# Fitting an antibody to ribosomal protein bS18

How does an antibody grip a surface where oily side chains lie among arginines, and helix gives way to loop? Nonpolar groups favor burial, but any polar group buried with them needs a hydrogen-bond partner. This is the problem posed by small ribosomal subunit protein bS18 from the Microgenomates group.

Target sequence: MEEVKTRSKKFCHFCKTRTEPRYFDMQSLRRHLSDRGRIVPKMRTGTCAKHQRIVGREIKRARHLAILPFTIRI

Starting antibody Fv: VH: QVQLQQSAAELARPGASVKMSCKASGYTFTKYLMHWIKQRPGQGLEWIGYIVPEVGYAEYNQKFRDKTTLTADKSSSTAYMQLSSLTSEDSAVYYCARNLPGIWAFAYWGQGTLVTVSA VL: QAVVTQESALTTSPGETVTLTCRSSTGAVTEGDSANWVQEKPDHLFTGLIGGTSKRIPGVPARFSGSLIGDKAALTITGAQTEDEAIYFCALRYFSTSVFGGGTKLTVL

A model of the two together, with the target as the first chain:
Amino acid sequence: MEEVKTRSKKFCHFCKTRTEPRYFDMQSLRRHLSDRGRIVPKMRTGTCAKHQRIVGREIKRARHLAILPFTIRI
Amino acid sequence: QVQLQQSAAELARPGASVKMSCKASGYTFTKYLMHWIKQRPGQGLEWIGYIVPEVGYAEYNQKFRDKTTLTADKSSSTAYMQLSSLTSEDSAVYYCARNLPGIWAFAYWGQGTLVTVSA
Amino acid sequence: QAVVTQESALTTSPGETVTLTCRSSTGAVTEGDSANWVQEKPDHLFTGLIGGTSKRIPGVPARFSGSLIGDKAALTITGAQTEDEAIYFCALRYFSTSVFGGGTKLTVL
């Protein structure tokens, strides 16, 4: 059963809302982190390639400032 | 050498506002968070929040969100805290403290600013 | 709302090893809770000792060490000195916030 039209694609949140990831915006960045604090792959969030690269940079910056922990308490 | 120099003691009336400062020297001001901490007499420490000096973004303990405003002036390497609608419960010593690189920490402390609220 | 709990007071003697503990009401303390230890001496003199559970802050004497012991964060002073008589606060991180414990008075006799 292969339907060419079927896509499991989520719209990129940043494209849809015309926003960008920012290292100080913890609510936005938290959606891109797993329970153990690893960066979630773009396919899981629907984030486009451009914004996924920006998310990676902004998370690294947040960790350098210690705004984001490396391990998130559950 | 990291130094955090806080402004002088404040005496204020209930309902007034005060704004205190924390001047940083010995490091690049915009590269580190600045925390603010409250100490009431005979009581422990309460974390108020932090400011990100590079962009002026502040995060607050919910208890203090309606009481405090954190700001920073990059050109003078100075962080500020304003307390509004003062009550006797705001009488305390207030400290600024800086992080470590990449580590959530209260590493370097200012000498504190005493705020006294009296009728 | 998380509560951070410390011993209210401890007594030790010069040369002895003493351990202060820091407990979270929400569960076991982990590395991600970024336990901090801060010393208060008279006239409201605060000095950071440990951040990130075990990272000694530059300039802090080597006798101070931080660790996890069981479900708690711990500050160990190996070979306590009379000048270590102070109040010691711990703080635990809860995502973007922190909570301080009530502090432990350490007496060195």
């Amino acid at each position: 059963m292969e339907e060419v039209k079927t896509r499991s694609k989520k719209f990129c949140h940043f494209c849809k809302t015309r926003t960008e990831p920012r290292y100080f915006d913890m609510q936005s960045l938290r959606r891109h982190l797993s329970d153990r604090g690893r960066i979630v792959p773009k396919m899981r969030t629907g984030t486009c390639a451009k914004h996924q690269r920006i998310v990676g940079r902004e998370i690294k910056r947040a960790r350098h400032l210690a705004i984001l922990p490396f391990t998130i308490r559950i | 050498q990291v130094q955090l120099q806080q402004s002088a003691a404040e005496l204020a009336r209930p309902g007034a506002s005060v704004k205190m400062s924390c001047k940083a020297s010995g490091y690049t001001f915009t590269k580190y968070l600045m925390h603010w901490i409250k100490q009431r007499p005979g009581q422990g420490l309460e974390w108020i929040g932090y400011i990100v000096p590079e962009v002026g973004y502040a995060e607050y303990n919910q208890k203090f969100r309606d009481k405090t405003t954190l700001t920073a002036d990059k050109s003078s390497s100075t962080a500020y805290m304003q307390l509004s609608s003062l009550t006797s419960e705001d009488s305390a010593v207030y400290y600024c403290a800086r992080n470590l690189p990449g580590i959530w920490a209260f590493a370097y402390w200012g000498q504190g600013t005493l705020v006294t609220v009296s009728a | 709302q998380a509560v951070v709990t410390q011993e209210s007071a401890l007594t030790t003697s010069p040369g002895e090893t003493v351990t202060l503990t820091c407990r979270s009401s929400t569960g076991a303390v982990t590395e991600g809770d970024s336990a901090n230890w801060v010393q208060e001496k008279p006239d409201h003199l605060f000095t950071g000792l440990i951040g990130g559970t075990s990272k000694r802050i530059p300039g802090v004497p080597a006798r101070f060490s931080g660790s996890l012991i069981g479900d708690k964060a711990a500050l160990t002073i190996t070979g306590a000195q009379t000048e270590d008589e102070a109040i010691y606060f711990c703080a635990l991180r809860y995502f973007s916030t922190s909570v301080f414990g009530g502090g432990t008075k350490l007496t060195v006799l």

Every structure and outcome here is computed, with each verdict resting on a modelled interface and none on an experiment.

Antibody residues carry H: for the heavy chain or L: for the light chain, and are numbered sequentially along each. Unprefixed residues, such as histidine H64 and leucine L65, belong to the target. Each mutant is made from the baseline, the best design so far, and compared with it.

## CDR-H1

Mutant 1. H:K31 only grazes L65. What follows from H:K31R, which exchanges one positive side chain for another?

Prediction: The mutant is about as likely to bind as the baseline, by the model, and is not kept. It gains a backbone hydrogen bond with H64, but a bond at the rim may do little more than replace one with water.

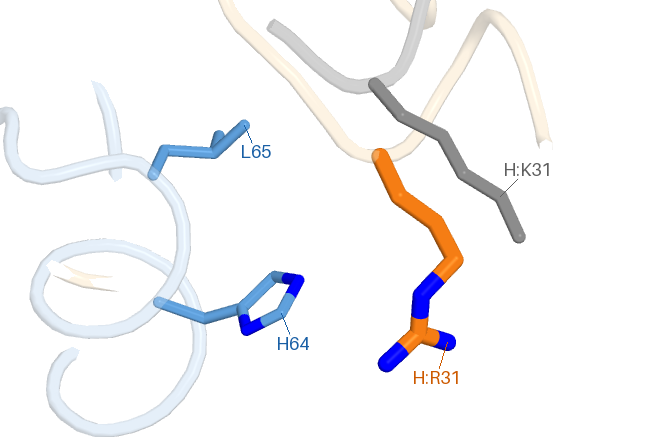
H:K31R near H64 and L65, with the old side chain in gray, the new one in orange and target residues in blue. Throughout, dashed lines are the polar contacts of just the one model drawn; the description keeps to bonds found in a majority of the models.

Mutant 2. H:L33 rests against I67. How does the antibody respond to H:L33W?

Prediction: It is expected to be a far weaker binder, and the baseline stands. The model finds no reliable placement for the complex, so new contacts cannot be read. Tryptophan's rigid double ring is probably too big for the space leucine occupies.

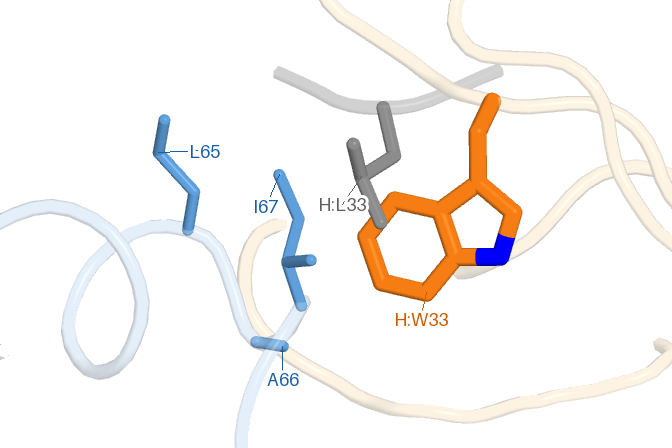
H:L33W with L65, A66 and I67.

## CDR-L3 and CDR-H3

Mutant 3. The ring of L:F95 lies against M26 and R30, on a target helix. What does L:F95L do?

Prediction: A stronger binder is expected, and L:F95L enters the baseline. Leucine only brushes M26 and R30, while H:L33 gains contact with L65. Trimming the ring may let the rest of the interface settle more closely.

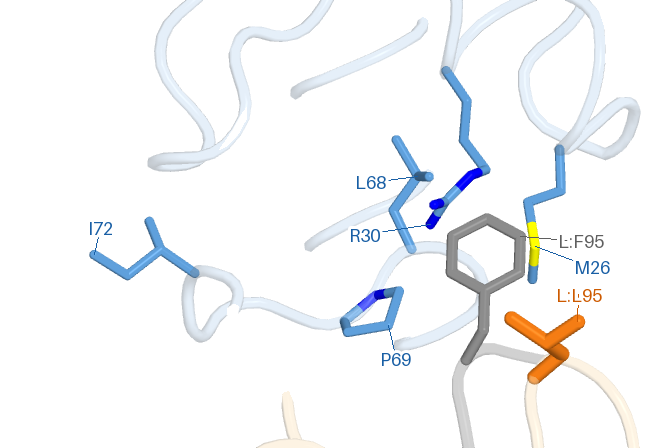
L:F95L with M26, R30, L68, P69 and I72.

Mutant 4. H:N99 hydrogen-bonds to the L65 backbone. L:R93 bonds to the backbone of A66 and I67 and leans on P69, while L:L95 brushes M26 and R30. What happens with H:N99T, L:R93S and L:L95S together?

Prediction: By the model, this mutant is less likely to bind, and it is dropped. The pose shifts: H:T99 just reaches L65, L:S93 has no lasting contact, and H:V55 leaves Y23. Hydrogen bonds appear from L:S95 to R30 and from H:E54 to Y23, and H:W104 meets A66. These gains apparently fail to offset the losses, though this mutant cannot show which mutation costs most.

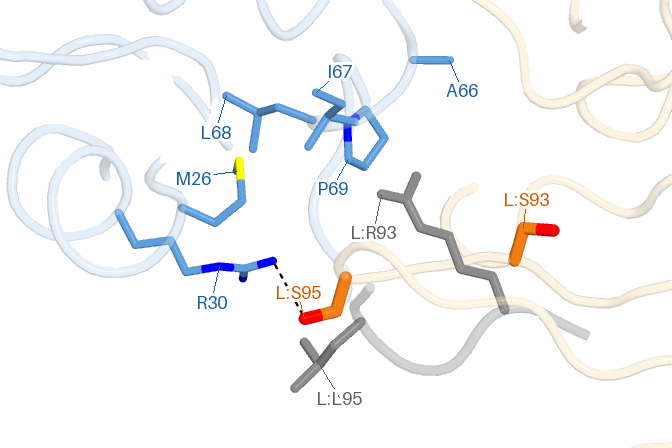
L:R93S and L:L95S with M26, R30 and the stretch from A66 to P69.

Mutant 5. H:G102 makes a backbone-to-backbone hydrogen bond with H64. What comes of giving it a side chain with H:G102K?

Prediction: Expected binding is essentially unchanged, so the baseline keeps glycine. The bond survives and lysine lies along H64. Since the bond needs only main-chain atoms, either residue can supply it, and the added contact seems worth little.

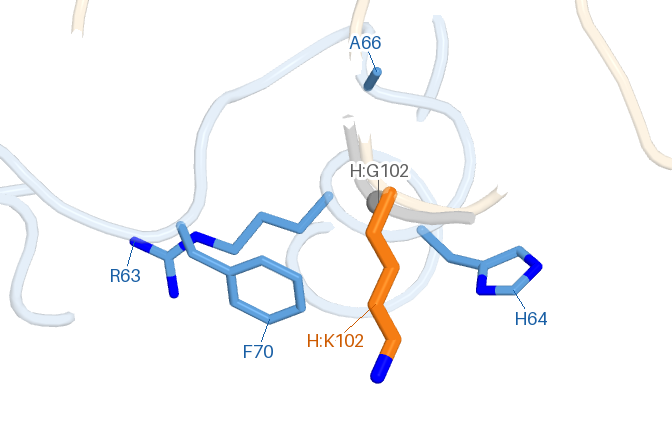
H:G102K with R63, H64, A66 and F70.

Mutant 6. L:S96 is at the very edge of contact with M26. What is the effect of the extra methyl group in L:S96T?

Prediction: The model makes binding neither more nor less likely, and serine stays. Both L:T96 and L:L95 now sit against M26, but the added nonpolar surface is presumably too small to matter.

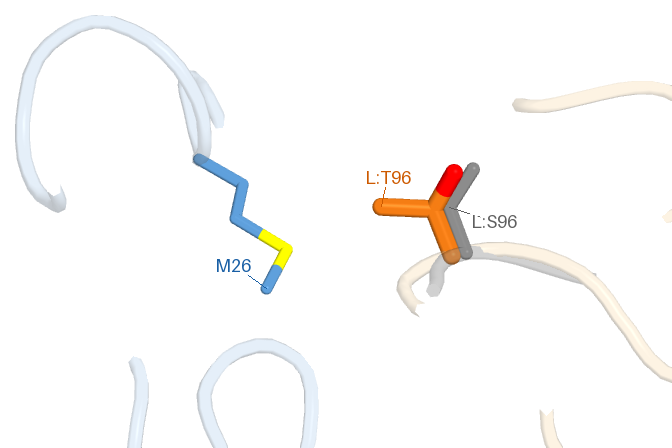
L:S96T beside M26.

Mutant 7. L:R93 bonds to the backbone of A66 and I67 and touches P69. How does L:R93Y compare?

Prediction: The tyrosine mutant is expected to be a weaker binder and is set aside. It keeps the I67 bond and the P69 contact, and L:L95 closes on M26, but the A66 bond disappears. Arginine's guanidinium can donate to neighboring carbonyls at once, which a lone hydroxyl probably cannot match.

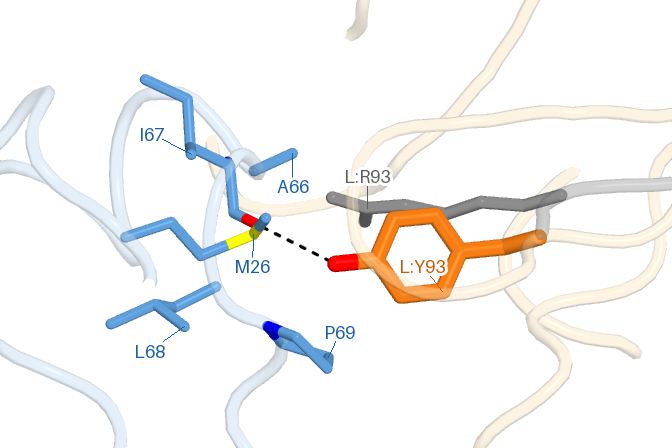
L:R93Y with M26 and the stretch from A66 to P69.

## CDR-H3 and CDR-L1

Mutant 8. H:P101 skims H64, H:G102 bonds to its backbone, and L:D33 has no regular partner on the target. What do H:P101R, H:G102K and L:D33H do in combination?

Prediction: This mutant is more likely to bind, by the model, and all three mutations pass into the baseline. H:R101 and H:K102 both press against H64, with the backbone bond intact. L:H33 reaches I74 at the target's C-terminus, and L:S96 meets M26. H:G102K did little alone, so the gain plausibly involves the new contacts of H:R101 or L:H33, but their shares cannot be separated.

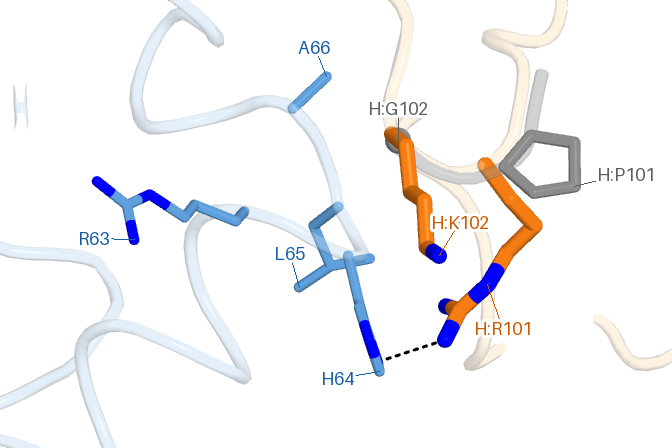
H:P101R and H:G102K with R63, H64, L65 and A66.

Mutant 9. L:E31 makes no persistent contact with the target. What happens when L:E31F replaces its charge with an aromatic ring?

Prediction: The result is expected to be a stronger binder, and it becomes the baseline. Phenylalanine makes no persistent contact either, so the contacts do not explain the gain.

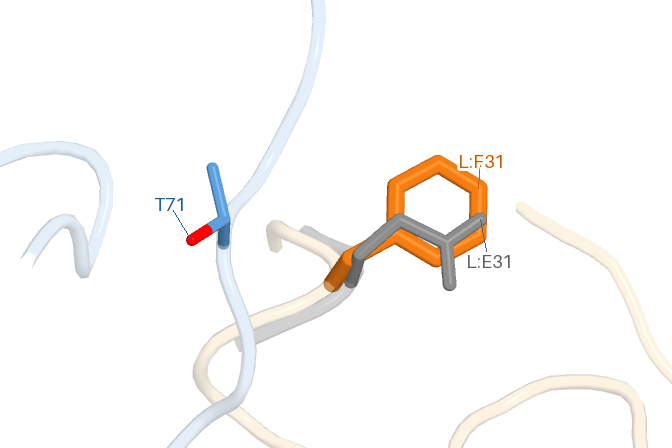
L:E31F with T71.

Mutant 10. H:N99 offers its amide to the L65 backbone. How does the longer, nonpolar side chain of H:N99M fare?

Prediction: Binding becomes far less likely, by the model, and asparagine stays. Methionine finds no stable contact, H:K102 loses its backbone bond and its packing with H64, and H:L33 leaves L65. H:R101 now meets L65 and A66, and L:F31 meets I74. The spread of changes suggests that methionine fits poorly and displaces CDR-H3.

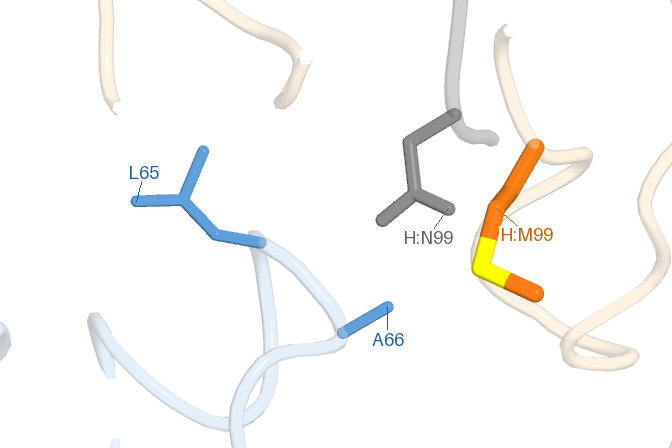
H:N99M with L65 and A66.

## Around the target's H64 to P69 stretch

Mutant 11. H:L33 sits against L65 and I67, L:R93 bonds to the backbone of A66 and I67, and L:L95 now rests on R30. What is the outcome of H:L33M, L:R93S and L:L95V?

Prediction: A much weaker binder is expected, and none of these mutations is kept. H:M33 and L:V95 retain their predecessors' partners, whereas L:S93 loses hold of the target. The missing hydrogen bonds are the visible suspect, although the two nonpolar replacements may also fit less well.

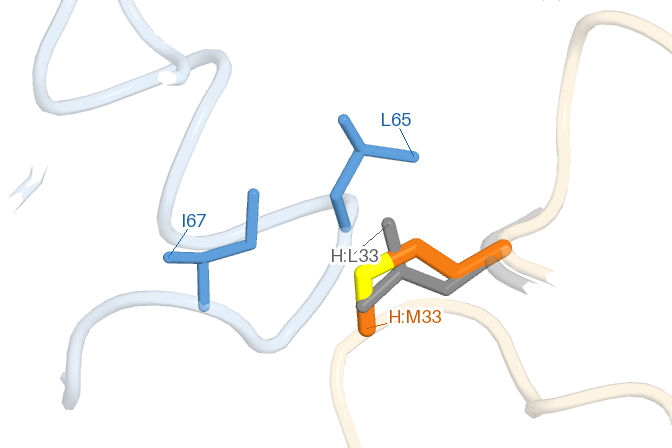
H:L33M with L65 and I67.

Mutant 12. H:K102 bonds to the H64 backbone and lies against H64 and F70. What if H:K102G restores glycine?

Prediction: The mutant is expected to bind about as well, and the baseline retains lysine. The side-chain contacts vanish while the backbone bond remains. With mutant 5, this suggests that the lysine side chain contributes little, even with H:R101 beside it.

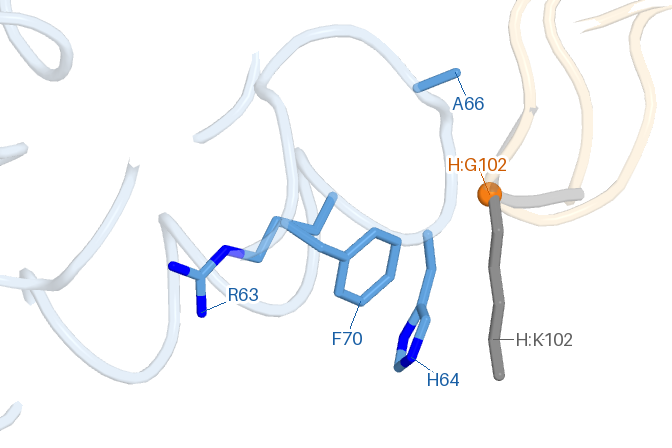
H:K102G with R63, H64, A66 and F70.

Mutant 13. H:K31 grazes L65, H:N99 bonds to the L65 backbone, and L:R93 bonds to the backbone of A66 and I67. Where do H:K31T, H:N99L and L:R93N lead?

Prediction: The model rates this mutant far less likely to bind, and it is discarded. In a shifted pose, H:T31 still grazes L65, H:L99 only brushes A66, and L:N93 touches P69 without arginine's bonds. H:K102 lets go of H64 and H:L33 of L65, while H:R101 hydrogen-bonds to H64 and H:W104 meets P69. The losses resemble those with H:N99M, hinting that bulk at H:99 is again involved, though no mutation is isolated here.

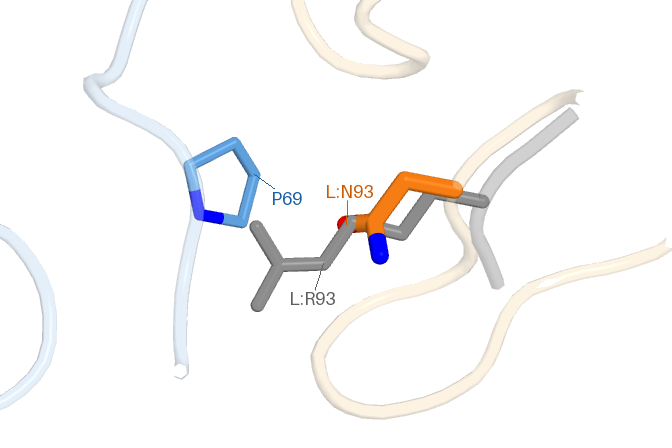
L:R93N with P69, the old binder laid onto the new pose.

Mutant 14. H:N99 bonds to the L65 backbone. What does H:N99T do on its own?

Prediction: Little changes in the expected binding, and the baseline stays as it is. Threonine gives up the L65 bond and only skims A66. That bond therefore seems dispensable, and the trouble with methionine more probably lies in its length or nonpolar character.

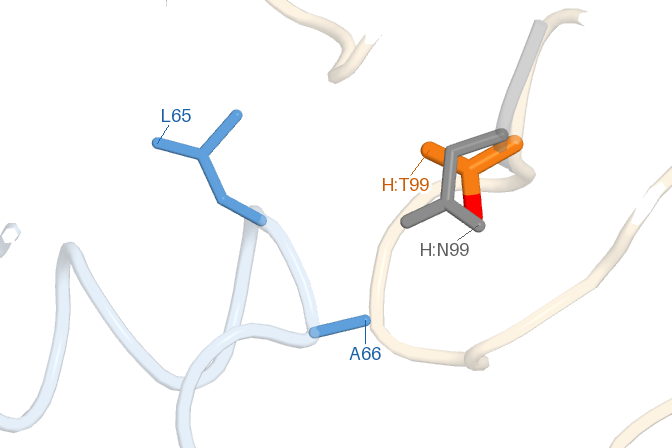
H:N99T with L65 and A66.

Mutant 15. L:R93 bonds to the backbone of A66 and I67. What does L:R93S do on its own?

Prediction: It is expected to make a weaker binder, so arginine remains. Serine keeps no hold on the target, and a new bond from L:S96 to the I67 backbone does not appear to compensate. This mutation could account for much of the loss in mutant 4. The larger loss in mutant 11 suggests an added cost from H:L33M or L:L95V.

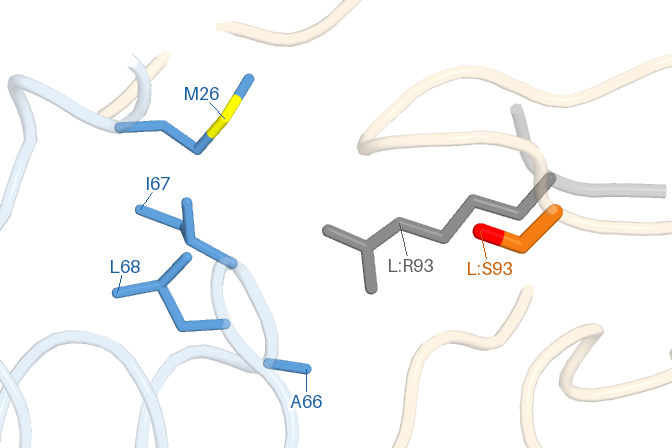
L:R93S with M26, A66, I67 and L68.

## CDR-H2 and CDR-L3

Mutant 16. H:V55 nestles against Y23 and F24, L:R93 bonds to the backbone of A66 and I67, and L:L95 rests on R30. What results from H:V55L, L:R93F and L:L95Q?

Prediction: This mutant is expected to be a far weaker binder and is not adopted. The model gives no trustworthy structure for the complex. Phenylalanine cannot donate arginine's hydrogen bonds, and leucine might crowd Y23 and F24, but the loss cannot be assigned to any one mutation.

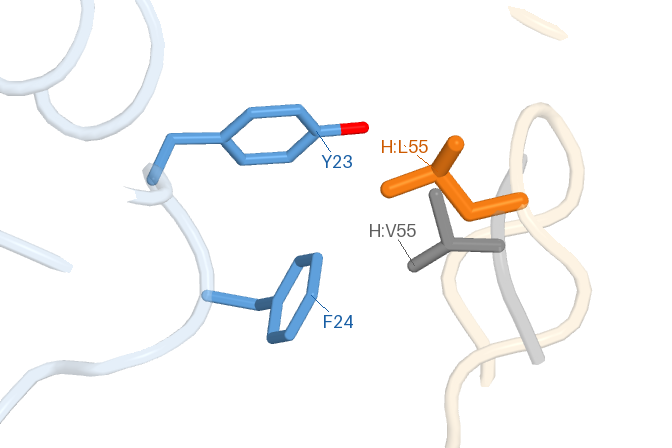
H:V55L with Y23 and F24.

## What this site asks of a binder

The best design overall is mutant 9, which carries H:P101R, H:G102K, L:E31F, L:D33H and L:F95L. It is expected to be a far stronger binder than the starting antibody, and its interface is modelled with confidence.

Final sequence: VH: QVQLQQSAAELARPGASVKMSCKASGYTFTKYLMHWIKQRPGQGLEWIGYIVPEVGYAEYNQKFRDKTTLTADKSSSTAYMQLSSLTSEDSAVYYCARNLRKIWAFAYWGQGTLVTVSA VL: QAVVTQESALTTSPGETVTLTCRSSTGAVTFGHSANWVQEKPDHLFTGLIGGTSKRIPGVPARFSGSLIGDKAALTITGAQTEDEAIYFCALRYLSTSVFGGGTKLTVL

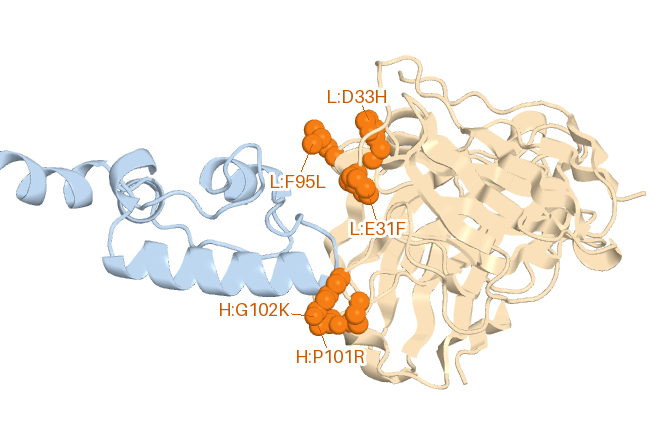
The whole final complex, with the target in pale blue, the binder in pale orange and side chains that differ from the start as orange spheres.

The predictions favor a binder that holds the target's backbone from H64 to I67 and surrounds it with well-sized nonpolar contacts. Arginine is preferred at L:93, where it bonds to both A66 and I67. H:99 suits a compact polar residue, asparagine or threonine. H:102 meets H64 through its main chain and accepts glycine or lysine.

For packing, the predictions favor leucine at H:33 against L65 and I67, and leucine over phenylalanine at L:95 beside R30. H:V52, H:V55 and H:Y57 cover the aromatic pair Y23 and F24, though none is tested alone, and serine or threonine serves at L:96 near M26. H:R101 and L:H33 are supported only as part of a combination, and L:F31 is favored for reasons the contacts leave open.

The model argues against tryptophan at H:33, long nonpolar side chains at H:99, and giving up the arginine at L:93. Extra contacts at the rim, as at H:31 and L:96, bring no clear predicted gain.